# An antibody Fv against methylated-DNA--protein-cysteine methyltransferase

Target, the methyltransferase from core chlorophytes (possibly one domain of it): MTIDRPPTAYEERVYTMCSAIPKGRVTTYGDMAKALSPPSCARAVGQAMRRNPFAPKVPCHRVVASDLKLGGFKGSWGTETANVKLKRQMLLEEGVEIEGDLIGRHCVVRAGELQRLVAGKK

Starting Fv, with heavy (HC) and light (LC) chains each numbered sequentially: VH: EVQLVQSGAEVKKPGSSVKVSCKASGYTFTNYPIHWVRQAPGQGLEWIGYIIPRLGITKYAQKFQGRVTLTSDKSTSTAYMELSSLRSEDTAVYYCAREVGGDNYFDVWGQGTTVTVSS VL: DIQMTQSPSSLSASVGDRVTITCRASEHIAYFLSWYQQKPGKVPKLLIYNADNLAEGVPSRFSGSGSGTDFTLTISSLQPEDVATYYCQHDSVESSTFGQGTRLEIK

The predicted pose of the binder on its target:
Amino acid sequence: MTIDRPPTAYEERVYTMCSAIPKGRVTTYGDMAKALSPPSCARAVGQAMRRNPFAPKVPCHRVVASDLKLGGFKGSWGTETANVKLKRQMLLEEGVEIEGDLIGRHCVVRAGELQRLVAGKK
Amino acid sequence: EVQLVQSGAEVKKPGSSVKVSCKASGYTFTNYPIHWVRQAPGQGLEWIGYIIPRLGITKYAQKFQGRVTLTSDKSTSTAYMELSSLRSEDTAVYYCAREVGGDNYFDVWGQGTTVTVSS
Amino acid sequence: DIQMTQSPSSLSASVGDRVTITCRASEHIAYFLSWYQQKPGKVPKLLIYNADNLAEGVPSRFSGSGSGTDFTLTISSLQPEDVATYYCQHDSVESSTFGQGTRLEIK
Repeated sequence: MTIDRPPTAYEERVYTMCSAIPKGRVTTYGDMAKALSPPSCARAVGQAMRRNPFAPKVPCHRVVASDLKLGGFKGSWGTETANVKLKRQMLLEEGVEIEGDLIGRHCVVRAGELQRLVAGKK
Repeated sequence: EVQLVQSGAEVKKPGSSVKVSCKASGYTFTNYPIHWVRQAPGQGLEWIGYIIPRLGITKYAQKFQGRVTLTSDKSTSTAYMELSSLRSEDTAVYYCAREVGGDNYFDVWGQGTTVTVSS
Repeated sequence: DIQMTQSPSSLSASVGDRVTITCRASEHIAYFLSWYQQKPGKVPKLLIYNADNLAEGVPSRFSGSGSGTDFTLTISSLQPEDVATYYCQHDSVESSTFGQGTRLEIK
């Protein structure tokens, strides 16, 4: 996605939190929303992720839907698109467990752990 | 035209620090990661780290962790690399380079800054 | 950190020869590999990105291939201006790594 405008203050908070997600782990849009200060909602986090101009350095591929299935990536949705296939490949190489398109529960960073990771990363 | 213009050559004594600047022009500075890479005389390219200027997010090569600090000044569109506790083996040409997001390559390089560390 | 190993370290070839340089990653990197050319006294220049995409303005005699751990840069017909050192590079969220370089000379 090509973006002509700089990120908003909200988007910067989302991207900073996203950067704290470790290799081999994922979080959900909802967990990110809960972890933000002030808290947000999953839809707003998802819109920020779709606009991410710093991918993959800000690793939006590490953010999935609450049902732990692969969601959209780089503005594309559905499991058949080239961008969603790329997301799957990136997660597998990072060591995330995926069966079909379902992410293993042990790979998930929940809101509390995410907040601690952000605080430790500065 | 997209350009990265670096500060001039430095001669330093062991144990001191050096701060190299990299001024960007021709594009929106904060939208692109800036990487730092060095090349010792007769040697290959060695990655030091990157900064995302908009977010202040940095990553460093393990070898440089604890000795390098990457910063930026959005108002002057300038990135900085500071390397401390200099040794003779830090003698090198230091480059800044802009990353094109989404494709993971460096499309524009600064001209390089020679840092010489000698007693 | 991922290690990138190039082969050969140096080679000498004649104008018109087909030249092949390889790069091996210490772990699977999909197709996230770039090739750079550095001529003596000059800054590095991007040749290939994402393993096989030719960068703007790069002559068509250059090509890249490979995925996973094994990658190849090919010059189909070597020209005098191709005297340079060639580097492969992998870039990731956590770090970036260059190969040690391959110095190419004309016989």

All structures and binding effects described here come from computation, not measurement.

## Light-chain loops L3 and L1

Trial 1, LC E94->L: a far worse predicted binder than the starting baseline. In CDR-L3, E94 forms a salt bridge with target R62. Leucine cannot pair with that positive charge, and its placement is too uncertain to say what it touches instead.

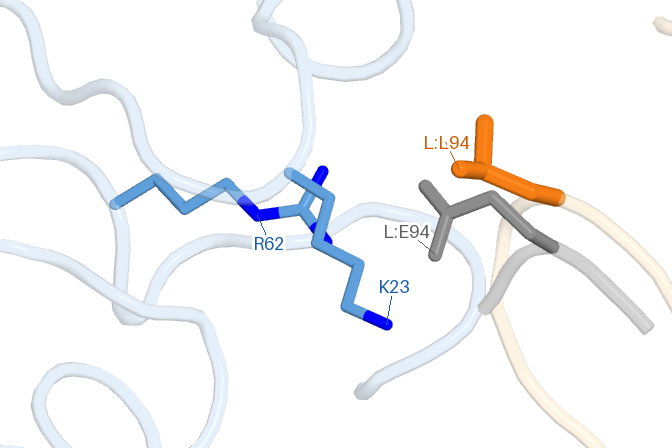
LC E94->L near target K23 and R62, with the old side chain gray, the new one orange and target residues blue. The close-ups each come from a single predicted structure, whose polar contacts are dashed; only those that persist from model to model count as bonds in the text.

Trial 2. With LC A30->I in place, the binder is predicted to outperform the baseline by a wide margin. The small CDR-L1 alanine touches only target Q89, whereas isoleucine lies against L86, Q89, M90 and E93 along a helix. LC F32 gives up its contact with L86, but covering more of this partly hydrophobic face probably outweighs that. The edit joins the baseline.

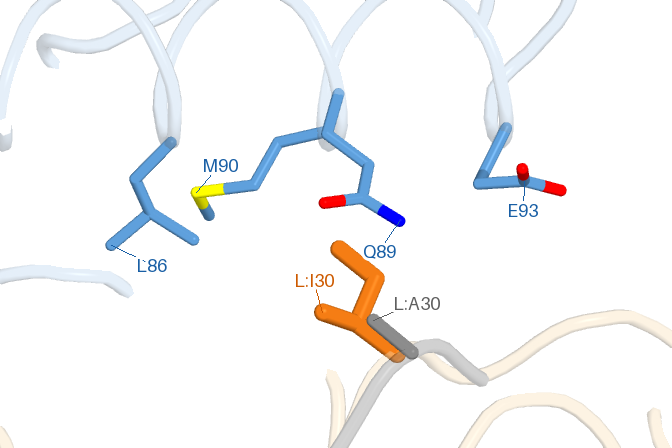
LC A30->I with target L86, Q89, M90 and E93.

## CDR-H2 and CDR-L1

Trial 3. For HC R54->K, the computed result is a loss relative to the baseline. This CDR-H2 arginine rests against target P6, P7 and F54 and makes a salt bridge with E12. Lysine keeps all but the P6 contact, which suggests that arginine's broad, flat guanidinium offers something beyond charge.

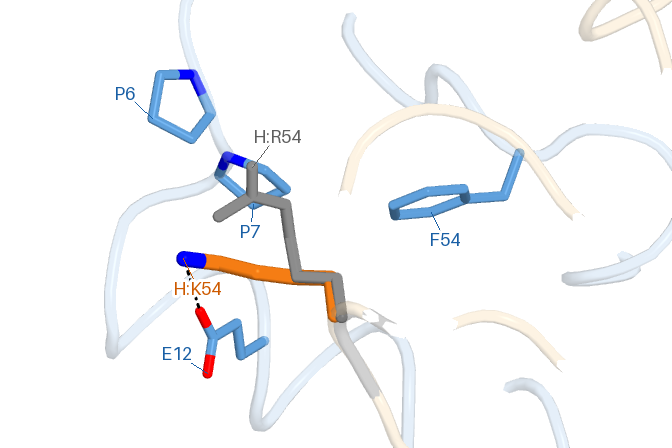
HC R54->K with target P6, P7, E12 and F54.

Trial 4, HC L55->Y: weaker predicted binding. Both side chains sit against target E12, Y15 and F54, and LC F32 even regains L86. The contacts do not explain the loss, though a rigid ring may fit less comfortably than leucine.

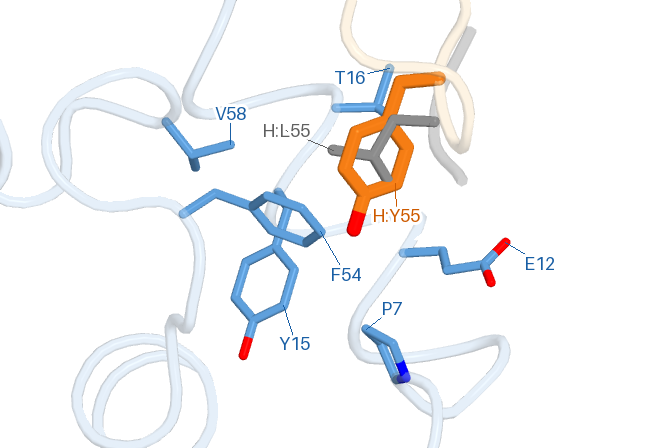
HC L55->Y amid target residues including E12, Y15 and F54.

Trial 5. With LC I30->F, the modelled binder underperforms the baseline. Phenylalanine keeps target Q89 and E93 but misses the hydrophobic L86 and M90, and LC H28 loses touch with E93. Since both alanine and phenylalanine trail isoleucine, shape seems to matter more than bulk.

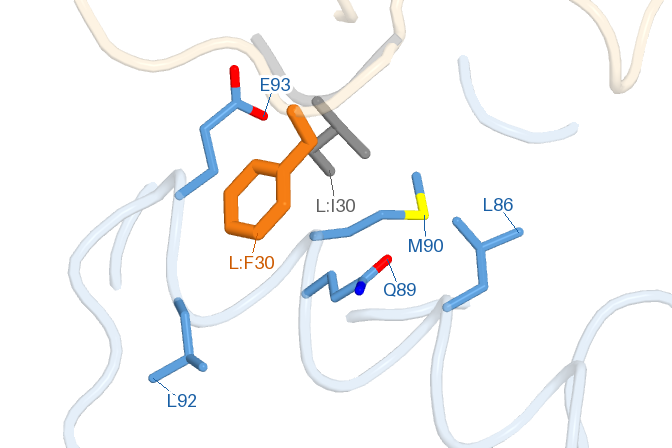
LC I30->F near target L86, Q89, M90 and E93.

Trial 6. Predicted binding of the HC R54->H variant falls below the baseline. Histidine still touches target P7, but loses P6 and F54, and a hydrogen bond replaces the salt bridge with E12. Shorter and mostly neutral, it apparently supplies neither arginine's reach nor its charge.

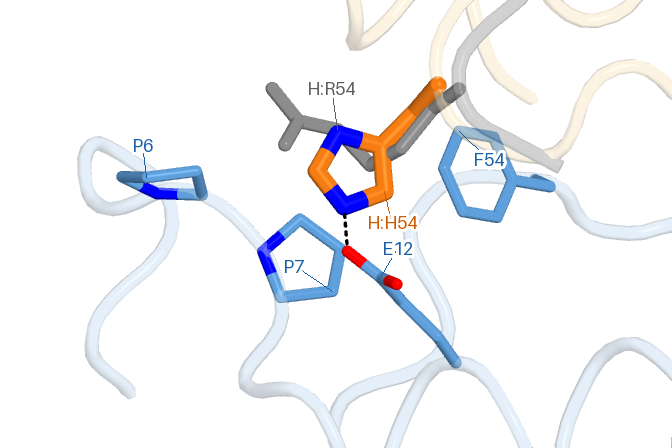
HC R54->H beside target P6, P7, E12 and F54.

Trial 7, HC L55->V: a much poorer binder in the prediction. Valine, a carbon shorter, retains target E12 but no longer reaches Y15 or F54. Leaving those aromatic rings less covered is the likely cost.

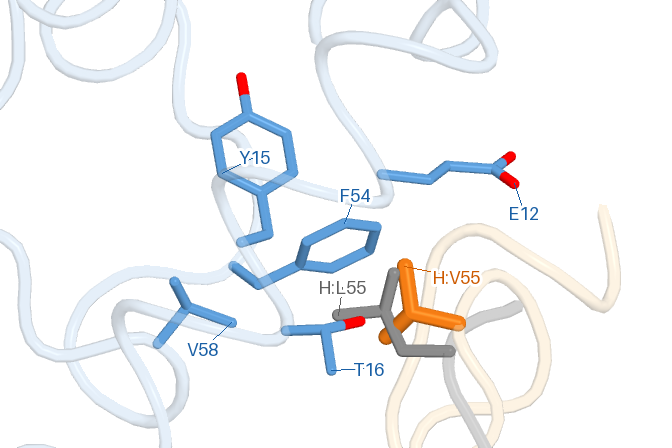
HC L55->V with surrounding target residues including E12, Y15 and F54.

## CDR-H3

Trial 8. With HC G101->L in place, the design is expected to outperform the baseline. Glycine only grazes target A55, while leucine settles against target F54, which CDR-H2 also contacts. Extra nonpolar packing on this ring plausibly explains the gain. The baseline now carries both LC A30->I and HC G101->L.

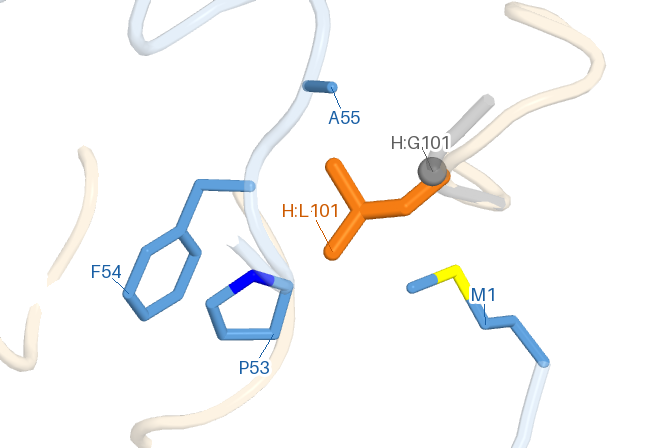
HC G101->L near target M1, P53, F54 and A55.

## Along the light-chain contact surface

Trial 9. For LC E94->G, the calculation gives a loss in binding. Glycine makes no lasting target contact, so the salt bridge with R62 disappears, as does the packing of LC V93 against that arginine. With leucine also faring poorly here, the acidic group appears to be what counts.

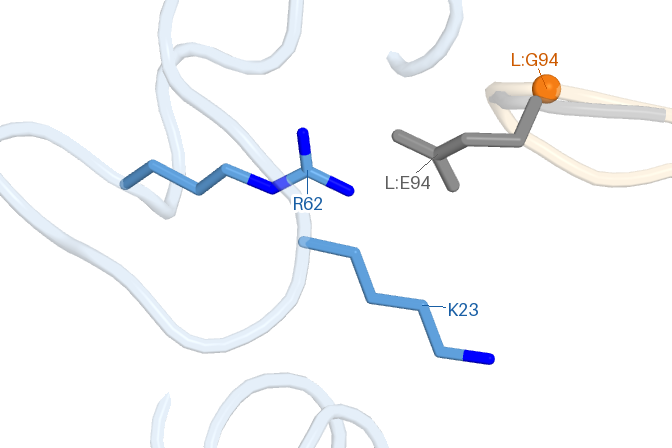
LC E94->G beside target K23 and R62.

Trial 10, LC I29->Y: little change in predicted binding. Tyrosine leans on target E93, which isoleucine only brushes, and LC F32 picks up target P56. However, LC I30 loses Q89 and M90, and LC E27 loses its salt bridge with K23. These shifts may cancel, and the baseline keeps isoleucine.

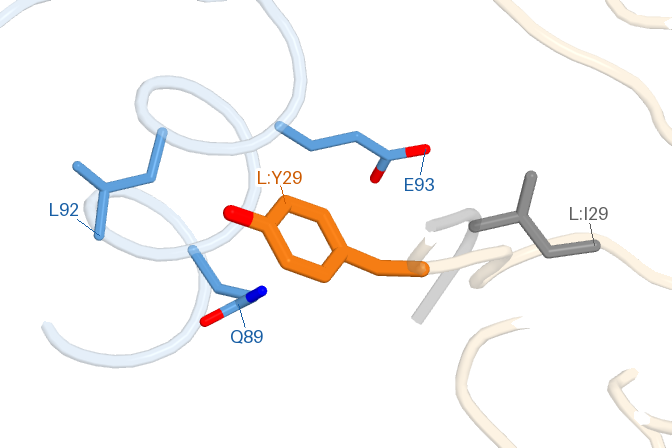
LC I29->Y near target Q89, L92 and E93.

Trial 11. With LC E27->N, the binder roughly matches the baseline in the model. The CDR-L1 salt bridge with target K23 goes, and asparagine finds no stable partner. That pair seems to contribute little, perhaps because water competes for it. The edit is not kept.

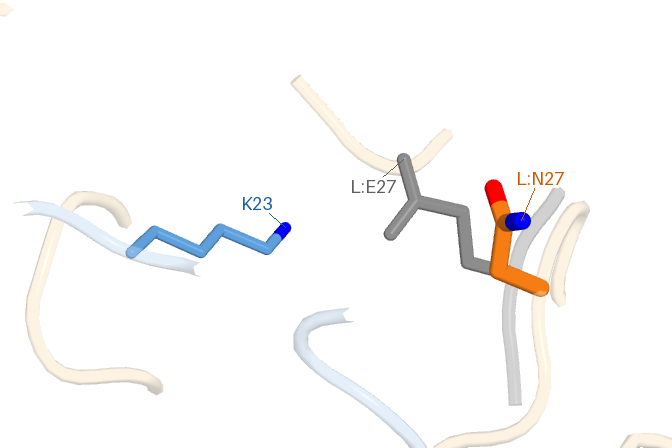
LC E27->N beside target K23.

Trial 12. The computed result for LC S92->T is near parity with the baseline. This CDR-L3 position hydrogen-bonds to target K57 through its backbone, which threonine does equally well. A new hydrogen bond between LC H28 and target E93 brings no evident benefit, and serine stays.

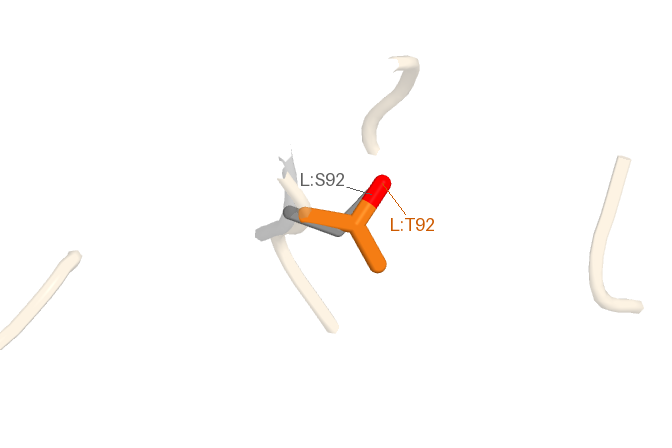
LC S92->T, with no target residue close enough to be drawn.

## The heavy-chain contact surface

Trial 13, HC L55->V, this time alongside HC L101: a worse predicted binder. Valine again keeps target E12 and loses Y15 and F54, while LC H28 gains a hydrogen bond to E93. The repeat on a different baseline supports the idea that this position needs leucine's reach.

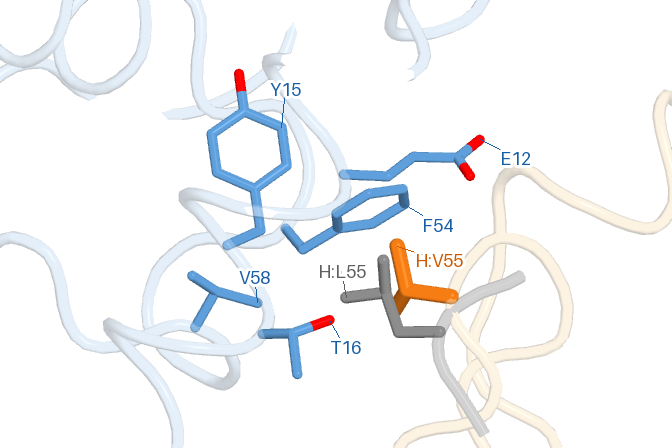
HC L55->V in the HC L101 background, near target E12, Y15 and F54.

Trial 14. With HC L101->N, the design is predicted to underperform the baseline. Asparagine trades packing on target F54 for a hydrogen bond to the P53 backbone, and LC V93 shifts from target R62 to K57. Leucine beats both glycine and this similarly sized polar residue, pointing to hydrophobic contact as its advantage.

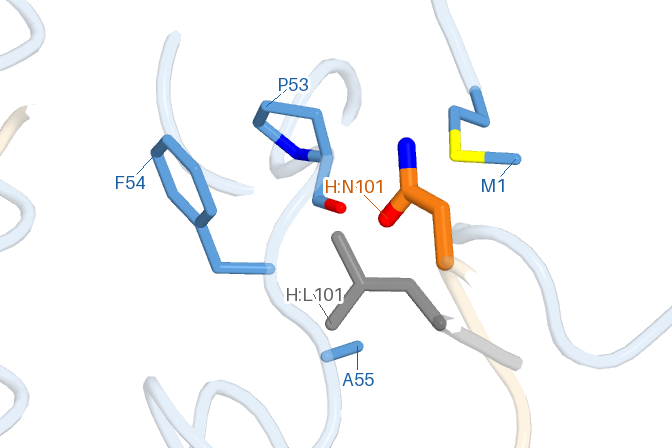
HC L101->N near target M1, P53, F54 and A55.

Trial 15. For HC I57->D, modelled binding drops far below the baseline. The CDR-H2 isoleucine rests on target S19. Aspartate hydrogen-bonds to S19 and forms a salt bridge with K121, and HC K59 no longer sits near that like charge. Across the interface, LC V93 exchanges target P59 and R62 for K57, LC H28 bonds to E93, and LC E94 touches K23.

The new polar contacts alone would not suggest such a loss. Stripping water from the carboxylate, together with the lost packing, may cost more than they return.

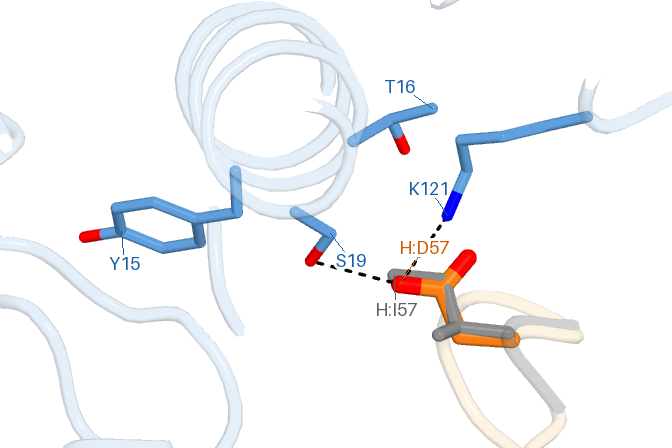
HC I57->D with target Y15, T16, S19 and K121.

## CDR-L1 at the target helix

Trial 16, LC F32->L: a weaker binder by prediction. Phenylalanine lies against target M90, whereas leucine holds no consistent target contact. Aromatic rings pack well with methionine, and the smaller side chain probably falls short of it.

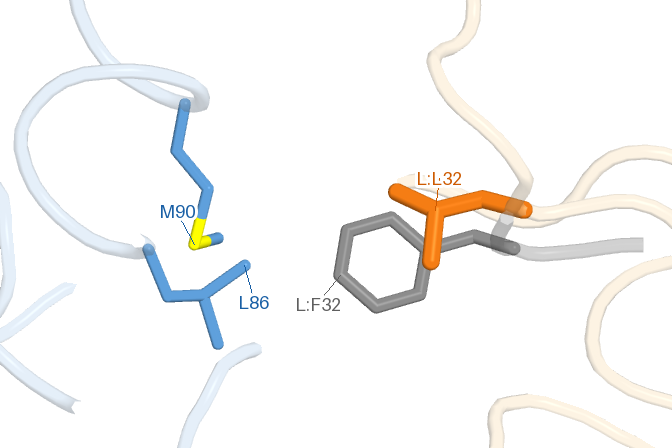
LC F32->L beside target L86 and M90.

## What this target wants from a binder

The best design carries LC A30->I + HC G101->L. It is predicted to bind far better than the starting Fv, with a confidently modelled interface.

Its sequence: VH: EVQLVQSGAEVKKPGSSVKVSCKASGYTFTNYPIHWVRQAPGQGLEWIGYIIPRLGITKYAQKFQGRVTLTSDKSTSTAYMELSSLRSEDTAVYYCAREVLGDNYFDVWGQGTTVTVSS VL: DIQMTQSPSSLSASVGDRVTITCRASEHIIYFLSWYQQKPGKVPKLLIYNADNLAEGVPSRFSGSGSGTDFTLTISSLQPEDVATYYCQHDSVESSTFGQGTRLEIK

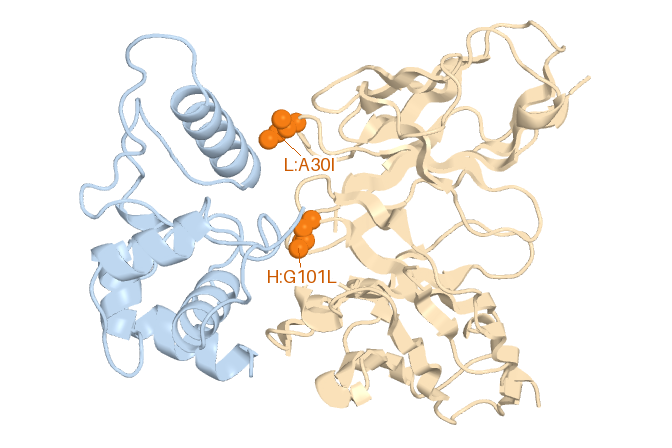
The whole final complex, with the target pale blue, the binder pale orange and the side chains that differ from the start as orange spheres.

The predictions favor well-fitted hydrophobic side chains on two patches. On the target helix bearing L86 and M90, they prefer a branched isoleucine at LC 30 and an aromatic ring at LC 32. Around target F54 and Y15, they prefer leucine at HC 55 and HC 101, with isoleucine at HC 57 against nearby S19. Both computed gains come from replacing a very small residue beside one of these patches.

Among charged positions, the predictions favor arginine at HC 54, facing target E12, and glutamate at LC 94, facing R62. Target K57 also pairs with HC E99 and LC D91 and rests against HC Y50, although no trial tests those residues. LC 27, 29 and 92 each tolerate the one substitution tried.

The changes to avoid, by these predictions, are shortening HC 55 or LC 32, putting rings at HC 55 or LC 30, replacing HC R54 or LC E94, and exchanging nonpolar packing for polar contacts at HC 57 or HC 101, even when a new hydrogen bond or salt bridge forms.